# An antibody Fv against a LAGLIDADG homing endonuclease domain

The surface this antibody covers centres on a short strand with exposed backbone, flanked by a helix bearing acidic side chains and by loops that mix nonpolar and basic residues. It belongs to a homing endonuclease LAGLIDADG domain-containing protein from Mycobacteriaceae.

Target sequence: MDRATEDFVRGLIHSDGCRVVANDRGIKSIRYHFTNHSDDILNLFTAALDHLGIPWTRSTKYVVSIYRKAATTRLDEFIGPKV

Starting Fv: VH: EVQLVQSGAEVKKPGSSVKVSCKASGGNFRLYIISWVRQAPGQGLEWMGGIFPGFGITNYAQKFQGRVTITADESTSTAYMELSSLRSEDTAVYYCARVDRFPQTFDSWGQGTLVTVSS VL: NFMLTQPHSVSESPGKTVTISCTRSSGSFDLYWAYWYQQRPGSAPTTVIYRDNERASGVPDRFSGSIDSSSNSASLTISGLKTEDEADYYCQSNGSEPFSAVFGGGTKLTVL

Backbone model:
């Protein structure tokens, strides 16, 4: 069920992720970063993104990042504001 | 057992373009990054850019931005690198390589394609 | 943007140990993997070490990788040197941009 996968991704981003507004030479863009020191948790996160068709990259040993506008727009549809 | 087979050597004139192909076999082409790395005679390895064919995501080294175009054809499991406005300093061996997204290892290299730019 | 700096060449006698260094100019090896490749003349590179210290399949255990956080450097150590180890060695690491890779200038290992 895609709703359950979306809820899982939302929970992870709310606990260990962030949404950032980047300024790339005067062009603003949205980026999501998910940080975890566990390869198992990173694998679960990226598997969930793959299931949703959301592209990602591994930007450091501990960080998975989402850069593409279509991908961050898709995340914005269900991540929502934090408390 | 991933194999990357590249197109043959080319001799080009300054100002022209070259397009090198890289056919992958053994593995799921959509799931891996194909990167392009060149090596001028007697010099080191230089990353040019890469593509993730599954989502059509590309990124290029700043030095080559505007001159390099990397594409992929999933139906033939083939990646392409096109370098335009060639100069003599673009004479090099051009390698394609498969990069695992996780853990980001260059795990298979093509045999290399010599591109010679001369008048 | 960052650079990886390697010595131009190193040499050592058979049976001895050599260490090839790779210093990263910005961004930490605590956050970015180091990789090592061997290249013989006329051949494509092959992976020796991935993820700082993991040997690729078929690589003898006399090859090892390590990280020194205080100097922000990676090292490839080859013990029990053999004449077949004579090759060029490149370190490689990544930046924060997608797919980005940077290679060191390469080190020519001569076994005398």
């Amino acid at each position: 069920m895609d709703r359950a996968t979306e809820d899982f991704v939302r929970g992870l981003i709310h606990s260990d992720g962030c949404r950032v507004v980047a300024n790339d030479r005067g062009i603003k863009s949205i980026r999501y970063h998910f940080t975890n020191h566990s390869d198992d948790i990173l694998n679960l996160f990226t598997a969930a993104l793959d299931h949703l068709g959301i592209p990602w990259t591994r930007s450091t040993k501990y960080v998975v990042s989402i850069y593409r506008k279509a991908a961050t727009t898709r995340l914005d549809e269900f991540i929502g504001p934090k408390v | 057992e991933v194999q990357l087979v590249q197109s043959g050597a080319e001799v080009k004139k300054p100002g022209s373009s070259v397009k090198v192909s890289c056919k992958a076999s053994g593995g799921n082409f959509r799931l891996y990054i194909i990167s392009w790395v060149r090596q001028a005679p007697g010099q080191g390895l230089e990353w040019m850019g890469g593509i993730f064919p599954g989502f059509g995501i590309t990124n290029y080294a700043q030095k080559f931005q505007g001159r390099v175009t990397i594409t992929a054809d999933e139906s033939t499991s083939t990646a392409y690198m096109e370098l335009s406005s060639l100069r003599s300093e673009d004479t090099a061996v051009y390698y394609c390589a498969r990069v695992d997204r996780f853990p980001q290892t260059f795990d298979s290299w093509g045999q290399g394609t010599l591109v010679t730019v001369s008048s | 943007n960052f650079m990886l700096t390697q010595p131009h060449s190193v040499s050592e006698s058979p049976g001895k140990t050599v260490t090839i260094s790779c210093t990263r100019s910005s961004g930490s090896f605590d956050l970015y993997w180091a990789y090592w490749y061997q290249q013989r003349p006329g051949s494509a590179p092959t992976t020796v070490i991935y993820r700082d210290n993991e040997r690729a399949s078929g690589v003898p255990d006399r090859f090892s990788g390590s990280i020194d956080s205080s100097s922000n450097s990676a090292s490839l150590t080859i013990s029990g040197l053999k004449t077949e180890d004579e090759a060029d060695y490149y370190c490689q690491s990544n930046g924060s941009e997608p797919f980005s890779a940077v290679f060191g200038g390469g080190t020519k290992l001569t076994v005398l």

Residues are numbered sequentially along each chain, not by an antibody scheme. All structures and binding outcomes here come from computation, and none has been measured. Each design makes one swap in the reference, the highest-ranked variant up to that point.

## The central strand

The first design changes heavy-chain Q to R at position 104. The glutamine lies against target R58 and hydrogen-bonds to its backbone. The ranking is essentially unchanged, so the starting Fv remains the reference. Arginine reproduces both contacts and apparently adds little in this setting.

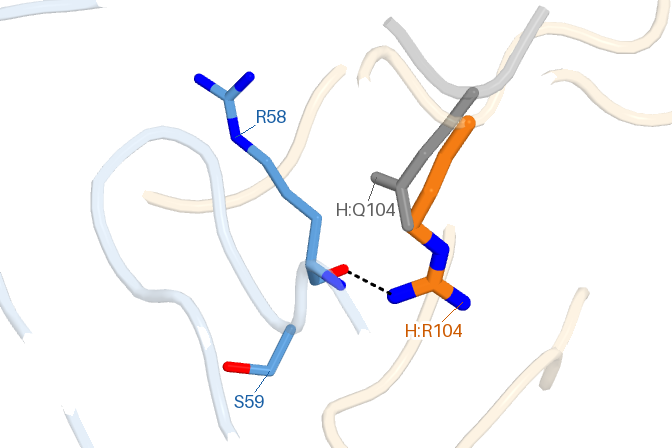
Heavy-chain Q to R at position 104 beside target R58 and S59, with the old side chain gray, the new one orange and target residues blue. Dashes in these pictures mark polar contacts in a single prediction; some don't hold up in repeat predictions, and the text doesn't count them.

Light-chain G to D at position 95 replaces a glycine that only grazes target S59. This design ranks higher and becomes the reference. The aspartate hardly reaches the target either, but neighbouring light-chain S96 gains a hydrogen bond to the backbone of target S59, while light-chain R51 comes near the like-charged target R58. Replacing a flexible glycine may settle the loop in a useful shape.

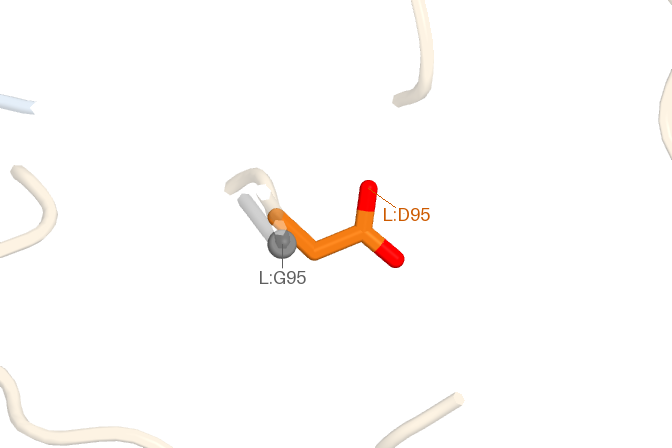
Light-chain G to D at position 95, with no target residue near enough to draw.

Light-chain Y to Q at position 32 removes a ring that rests on target T60. The predicted effect is neutral, and tyrosine stays. Glutamine hydrogen-bonds to the backbone of target S59, which may compensate for the lost packing.

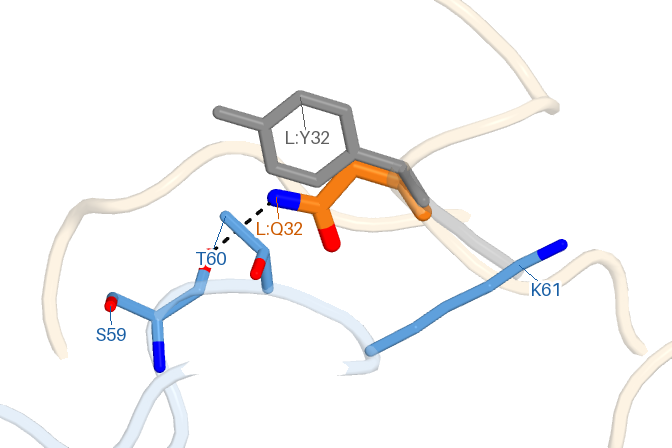
Light-chain Y to Q at position 32, with target S59, T60 and K61.

Heavy-chain Q to R at position 104 recurs, now alongside light-chain D95, with the glutamine still touching target R58 and bonding to its backbone. The design outperforms the reference in silico and replaces it. Arginine keeps those contacts, while light-chain S96 now nestles against target S59 and bonds through its own backbone to target Y67. Light-chain R51 also moves clear of target R58. Since the same swap is neutral without light-chain D95, its benefit seems indirect and dependent on the surrounding loops.

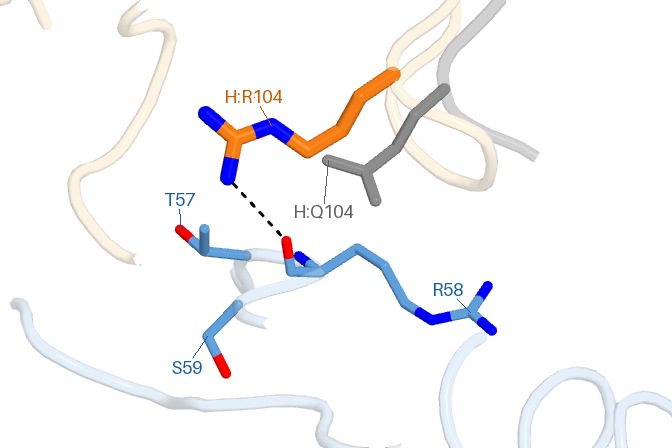
Heavy-chain Q to R at position 104, with target T57, R58 and S59.

## The flanking loops and helix

Light-chain W to P at position 33 replaces an indole lying against target R58 and K61. The modelled interface deteriorates sharply, and the swap is dropped. The variant cannot be placed reliably on the target, so its contacts are unknown. Proline probably removes a broad support for those long side chains, and may also distort the binder's loop.

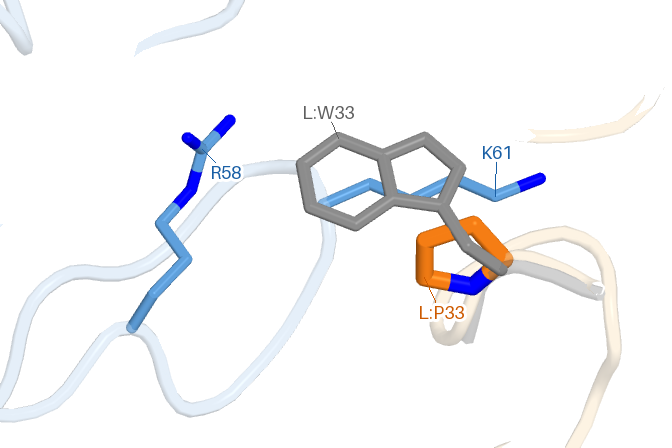
Light-chain W to P at position 33, overlaid on the earlier design's pose, with target R58 and K61.

Light-chain R to S at position 51 alters the salt-bridge partner of target D39. The design is predicted to bind more weakly, and the reference stands. Serine makes no lasting target contact, and heavy-chain F102 and R104 lose some of theirs, at target T46 and R58. The bridge may therefore help seat both chains.

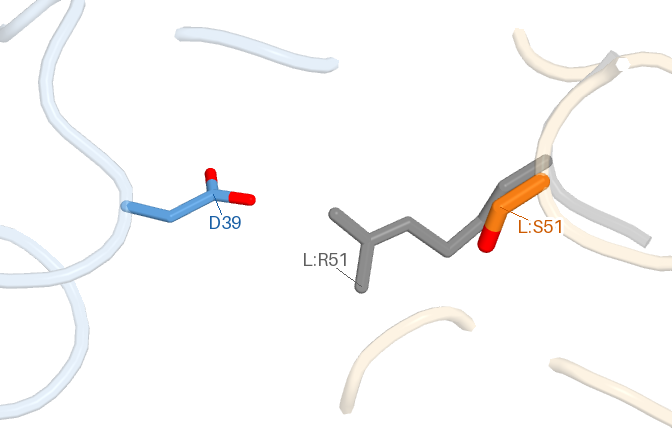
Light-chain R to S at position 51, with target D39.

Heavy-chain F to Y at position 55 adds a hydroxyl to the ring covering target G53 and P55. The predicted effect is negative, so phenylalanine remains. Tyrosine keeps these contacts and also touches target I54, but light-chain P98 parts from target T57. The hydroxyl may be costly to shield from water here, though the contacts give no clear explanation.

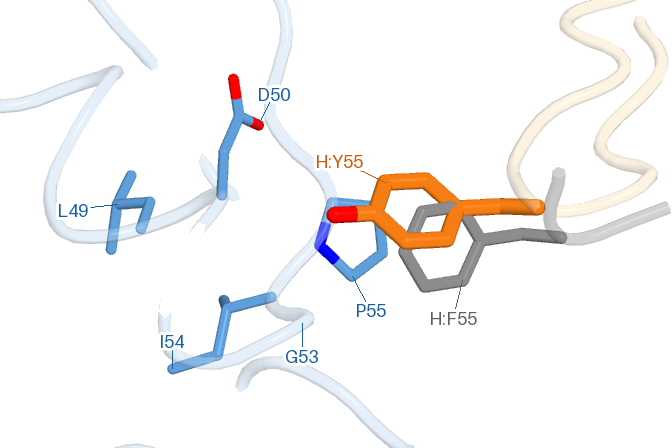
Heavy-chain F to Y at position 55, with target G53, I54 and P55.

Light-chain R to Y at position 51 revisits the salt bridge to target D39. This design ranks far lower and is set aside. Tyrosine hydrogen-bonds to the aspartate, but light-chain S96 loses its bond to target S59, and light-chain P98 leaves target T57. With serine also unfavourable, positive charge appears to matter here, and the bulky ring may add a further penalty by shifting the light chain.

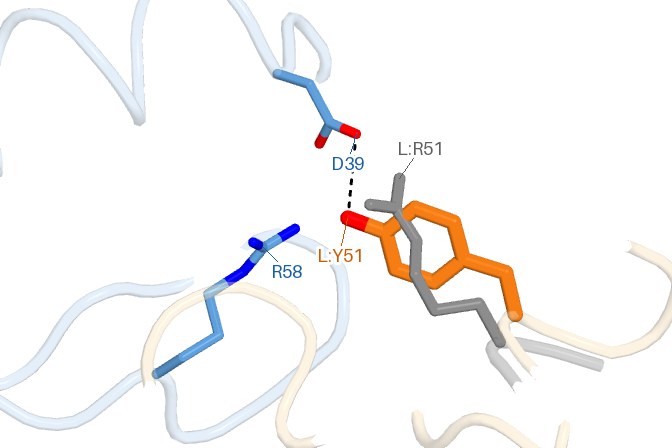
Light-chain R to Y at position 51, with target D39 and R58.

Heavy-chain F to L at position 102 changes a residue lodged between helix and strand, against target D39, L42, N43, T46, W56 and R58. The design ranks about level, and phenylalanine is retained. Leucine touches only target N43, W56 and R58, but preserves the hydrogen bond from its own backbone to R58. A smaller hydrophobic group evidently can suffice in the model.

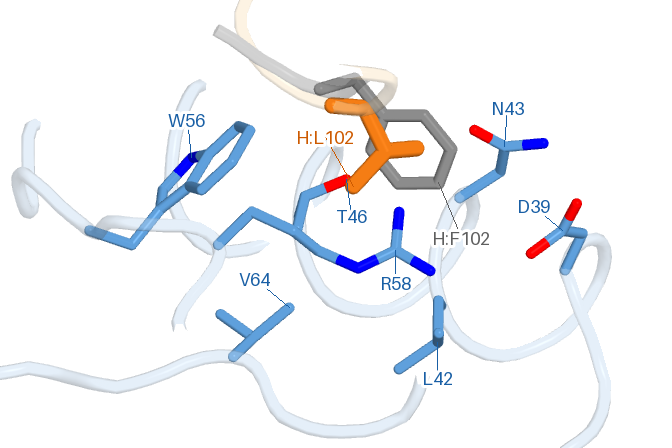
Heavy-chain F to L at position 102, with target D39, L42, N43, T46, W56 and R58.

## The turn beyond the strand

Light-chain Y to N at position 32 again exchanges the ring lying on target T60. The design underperforms in silico by a wide margin and is not kept. No dependable bound arrangement emerges. Because glutamine is tolerated, loss of the ring alone cannot be the cause; asparagine may be too short to make a substitute contact.

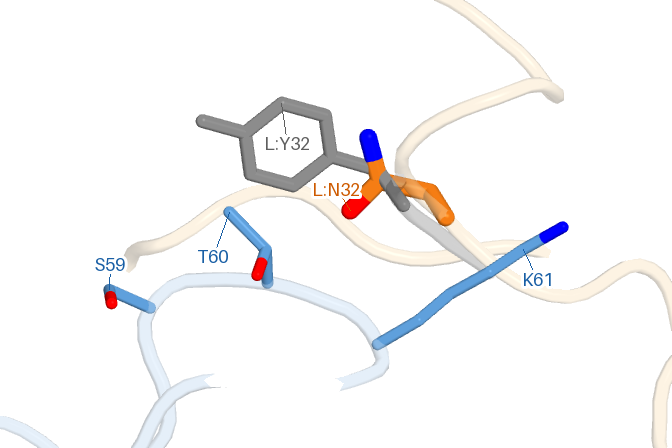
Light-chain Y to N at position 32, with target S59, T60 and K61.

Light-chain L to Y at position 31 affects a residue that leans on target Y62 and shares a backbone-to-backbone hydrogen bond with target K61. Predicted binding is much the same, so leucine stays. Tyrosine preserves both interactions, suggesting that either large side chain can accompany the backbone pairing.

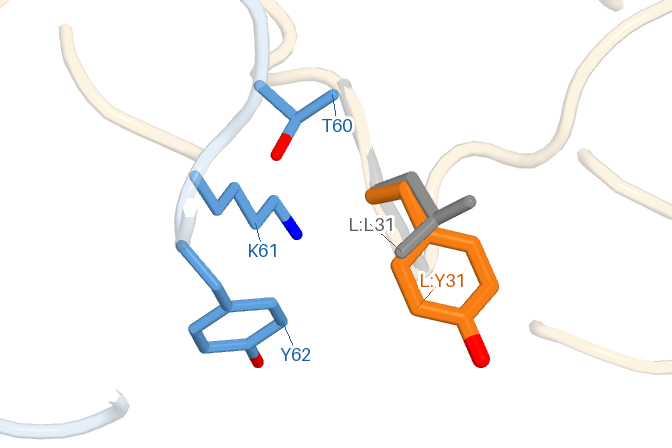
Light-chain L to Y at position 31, with target T60, K61 and Y62.

## The CDR3 loops and the rim

Heavy-chain P to D at position 103 changes a residue with no persistent target contact. The design is predicted to bind more tightly and becomes the reference. Aspartate also stays off the target, and light-chain R51 again approaches target R58, so the contacts do not explain the gain. A change in loop flexibility, or in charge balance between heavy-chain R101 and R104, is possible.

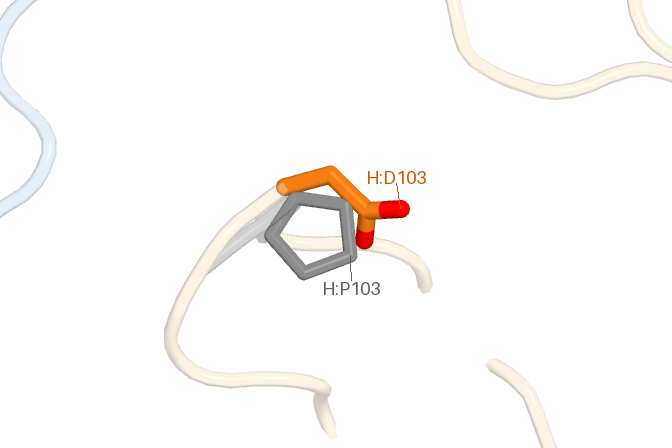
Heavy-chain P to D at position 103, with no target residue near enough to draw.

Light-chain S to P at position 96 replaces a serine that touches target S59, bonds to that residue's backbone, and bonds through its own backbone to target Y67. The ranking hardly moves, and serine remains. Proline keeps the packing and the Y67 bond but loses the S59 bond, while heavy-chain F102 leaves target W56. Its rigidity may offset these losses.

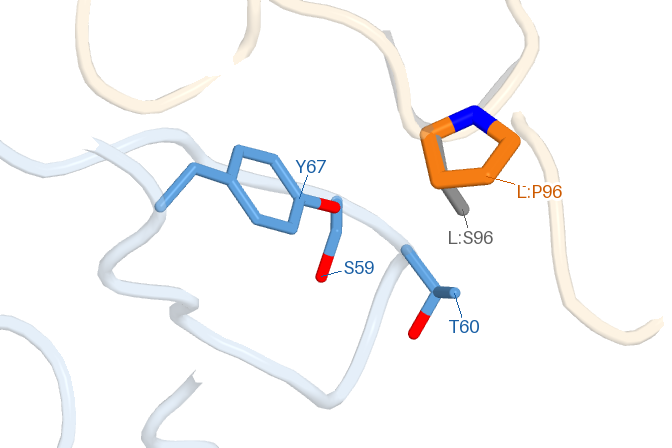
Light-chain S to P at position 96, with target S59, T60 and Y67.

Heavy-chain R to G at position 101 removes a side chain that forms a salt bridge with target D50 and lies along target W56. The design ranks lower, so arginine is kept. Glycine merely brushes target W56 and R58. The likely cost is the loss of charge pairing and packing, perhaps with a looser loop.

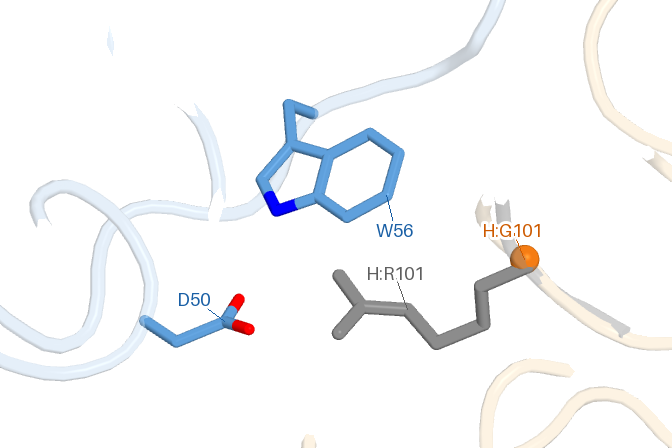
Heavy-chain R to G at position 101, with target D50 and W56.

Light-chain D to A at position 30 changes a residue that only skims target K61 and Y62. The predicted effect is negligible, and the reference holds. Alanine is just as peripheral, suggesting that the aspartate gains little from the nearby lysine.

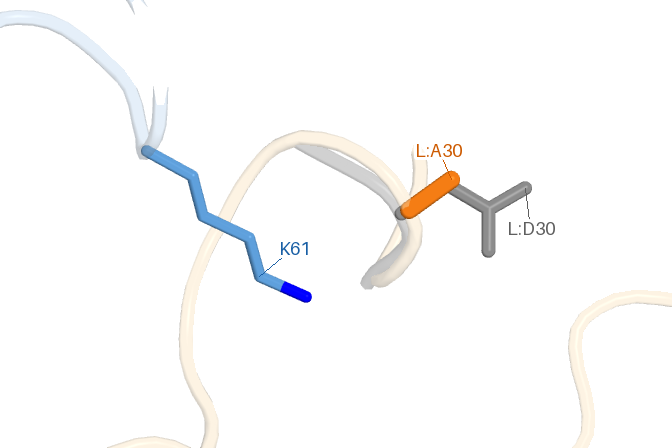
Light-chain D to A at position 30, with target K61.

## The interface as a whole

The best design overall combines light-chain G to D at position 95, heavy-chain Q to R at position 104 and heavy-chain P to D at position 103. It ranks far higher than the starting Fv, and its interface is modelled with confidence.

Final Fv: VH: EVQLVQSGAEVKKPGSSVKVSCKASGGNFRLYIISWVRQAPGQGLEWMGGIFPGFGITNYAQKFQGRVTITADESTSTAYMELSSLRSEDTAVYYCARVDRFDRTFDSWGQGTLVTVSS VL: NFMLTQPHSVSESPGKTVTISCTRSSGSFDLYWAYWYQQRPGSAPTTVIYRDNERASGVPDRFSGSIDSSSNSASLTISGLKTEDEADYYCQSNDSEPFSAVFGGGTKLTVL

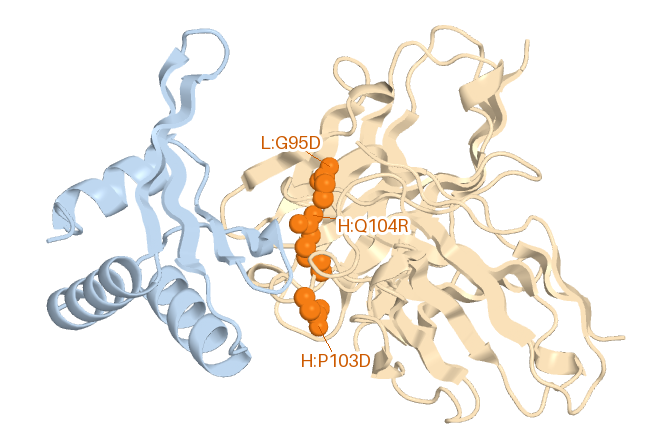
The whole final complex, with the target pale blue, the binder pale orange and side chains that differ from the start as orange spheres.

The predictions favor arginines facing the acidic helix: light-chain R51 for target D39 and heavy-chain R101 for target D50. For packing, they favor tryptophan at light-chain 33, phenylalanine at heavy-chain 55, and phenylalanine or leucine at heavy-chain 102. Light-chain 32 appears to need the reach of tyrosine or glutamine. Light-chain D52 pairs with target K61, though no swap tests that bridge.

Light-chain positions 30, 31 and 96 tolerate the alternatives tried. The predicted gains lie in the CDR3 loops and seem indirect, with aspartates at light-chain 95 and heavy-chain 103, and arginine at heavy-chain 104 once light-chain D95 is present. The models disfavor removing either helix-facing arginine, adding a hydroxyl at heavy-chain 55, and placing asparagine at light-chain 32 or proline at light-chain 33.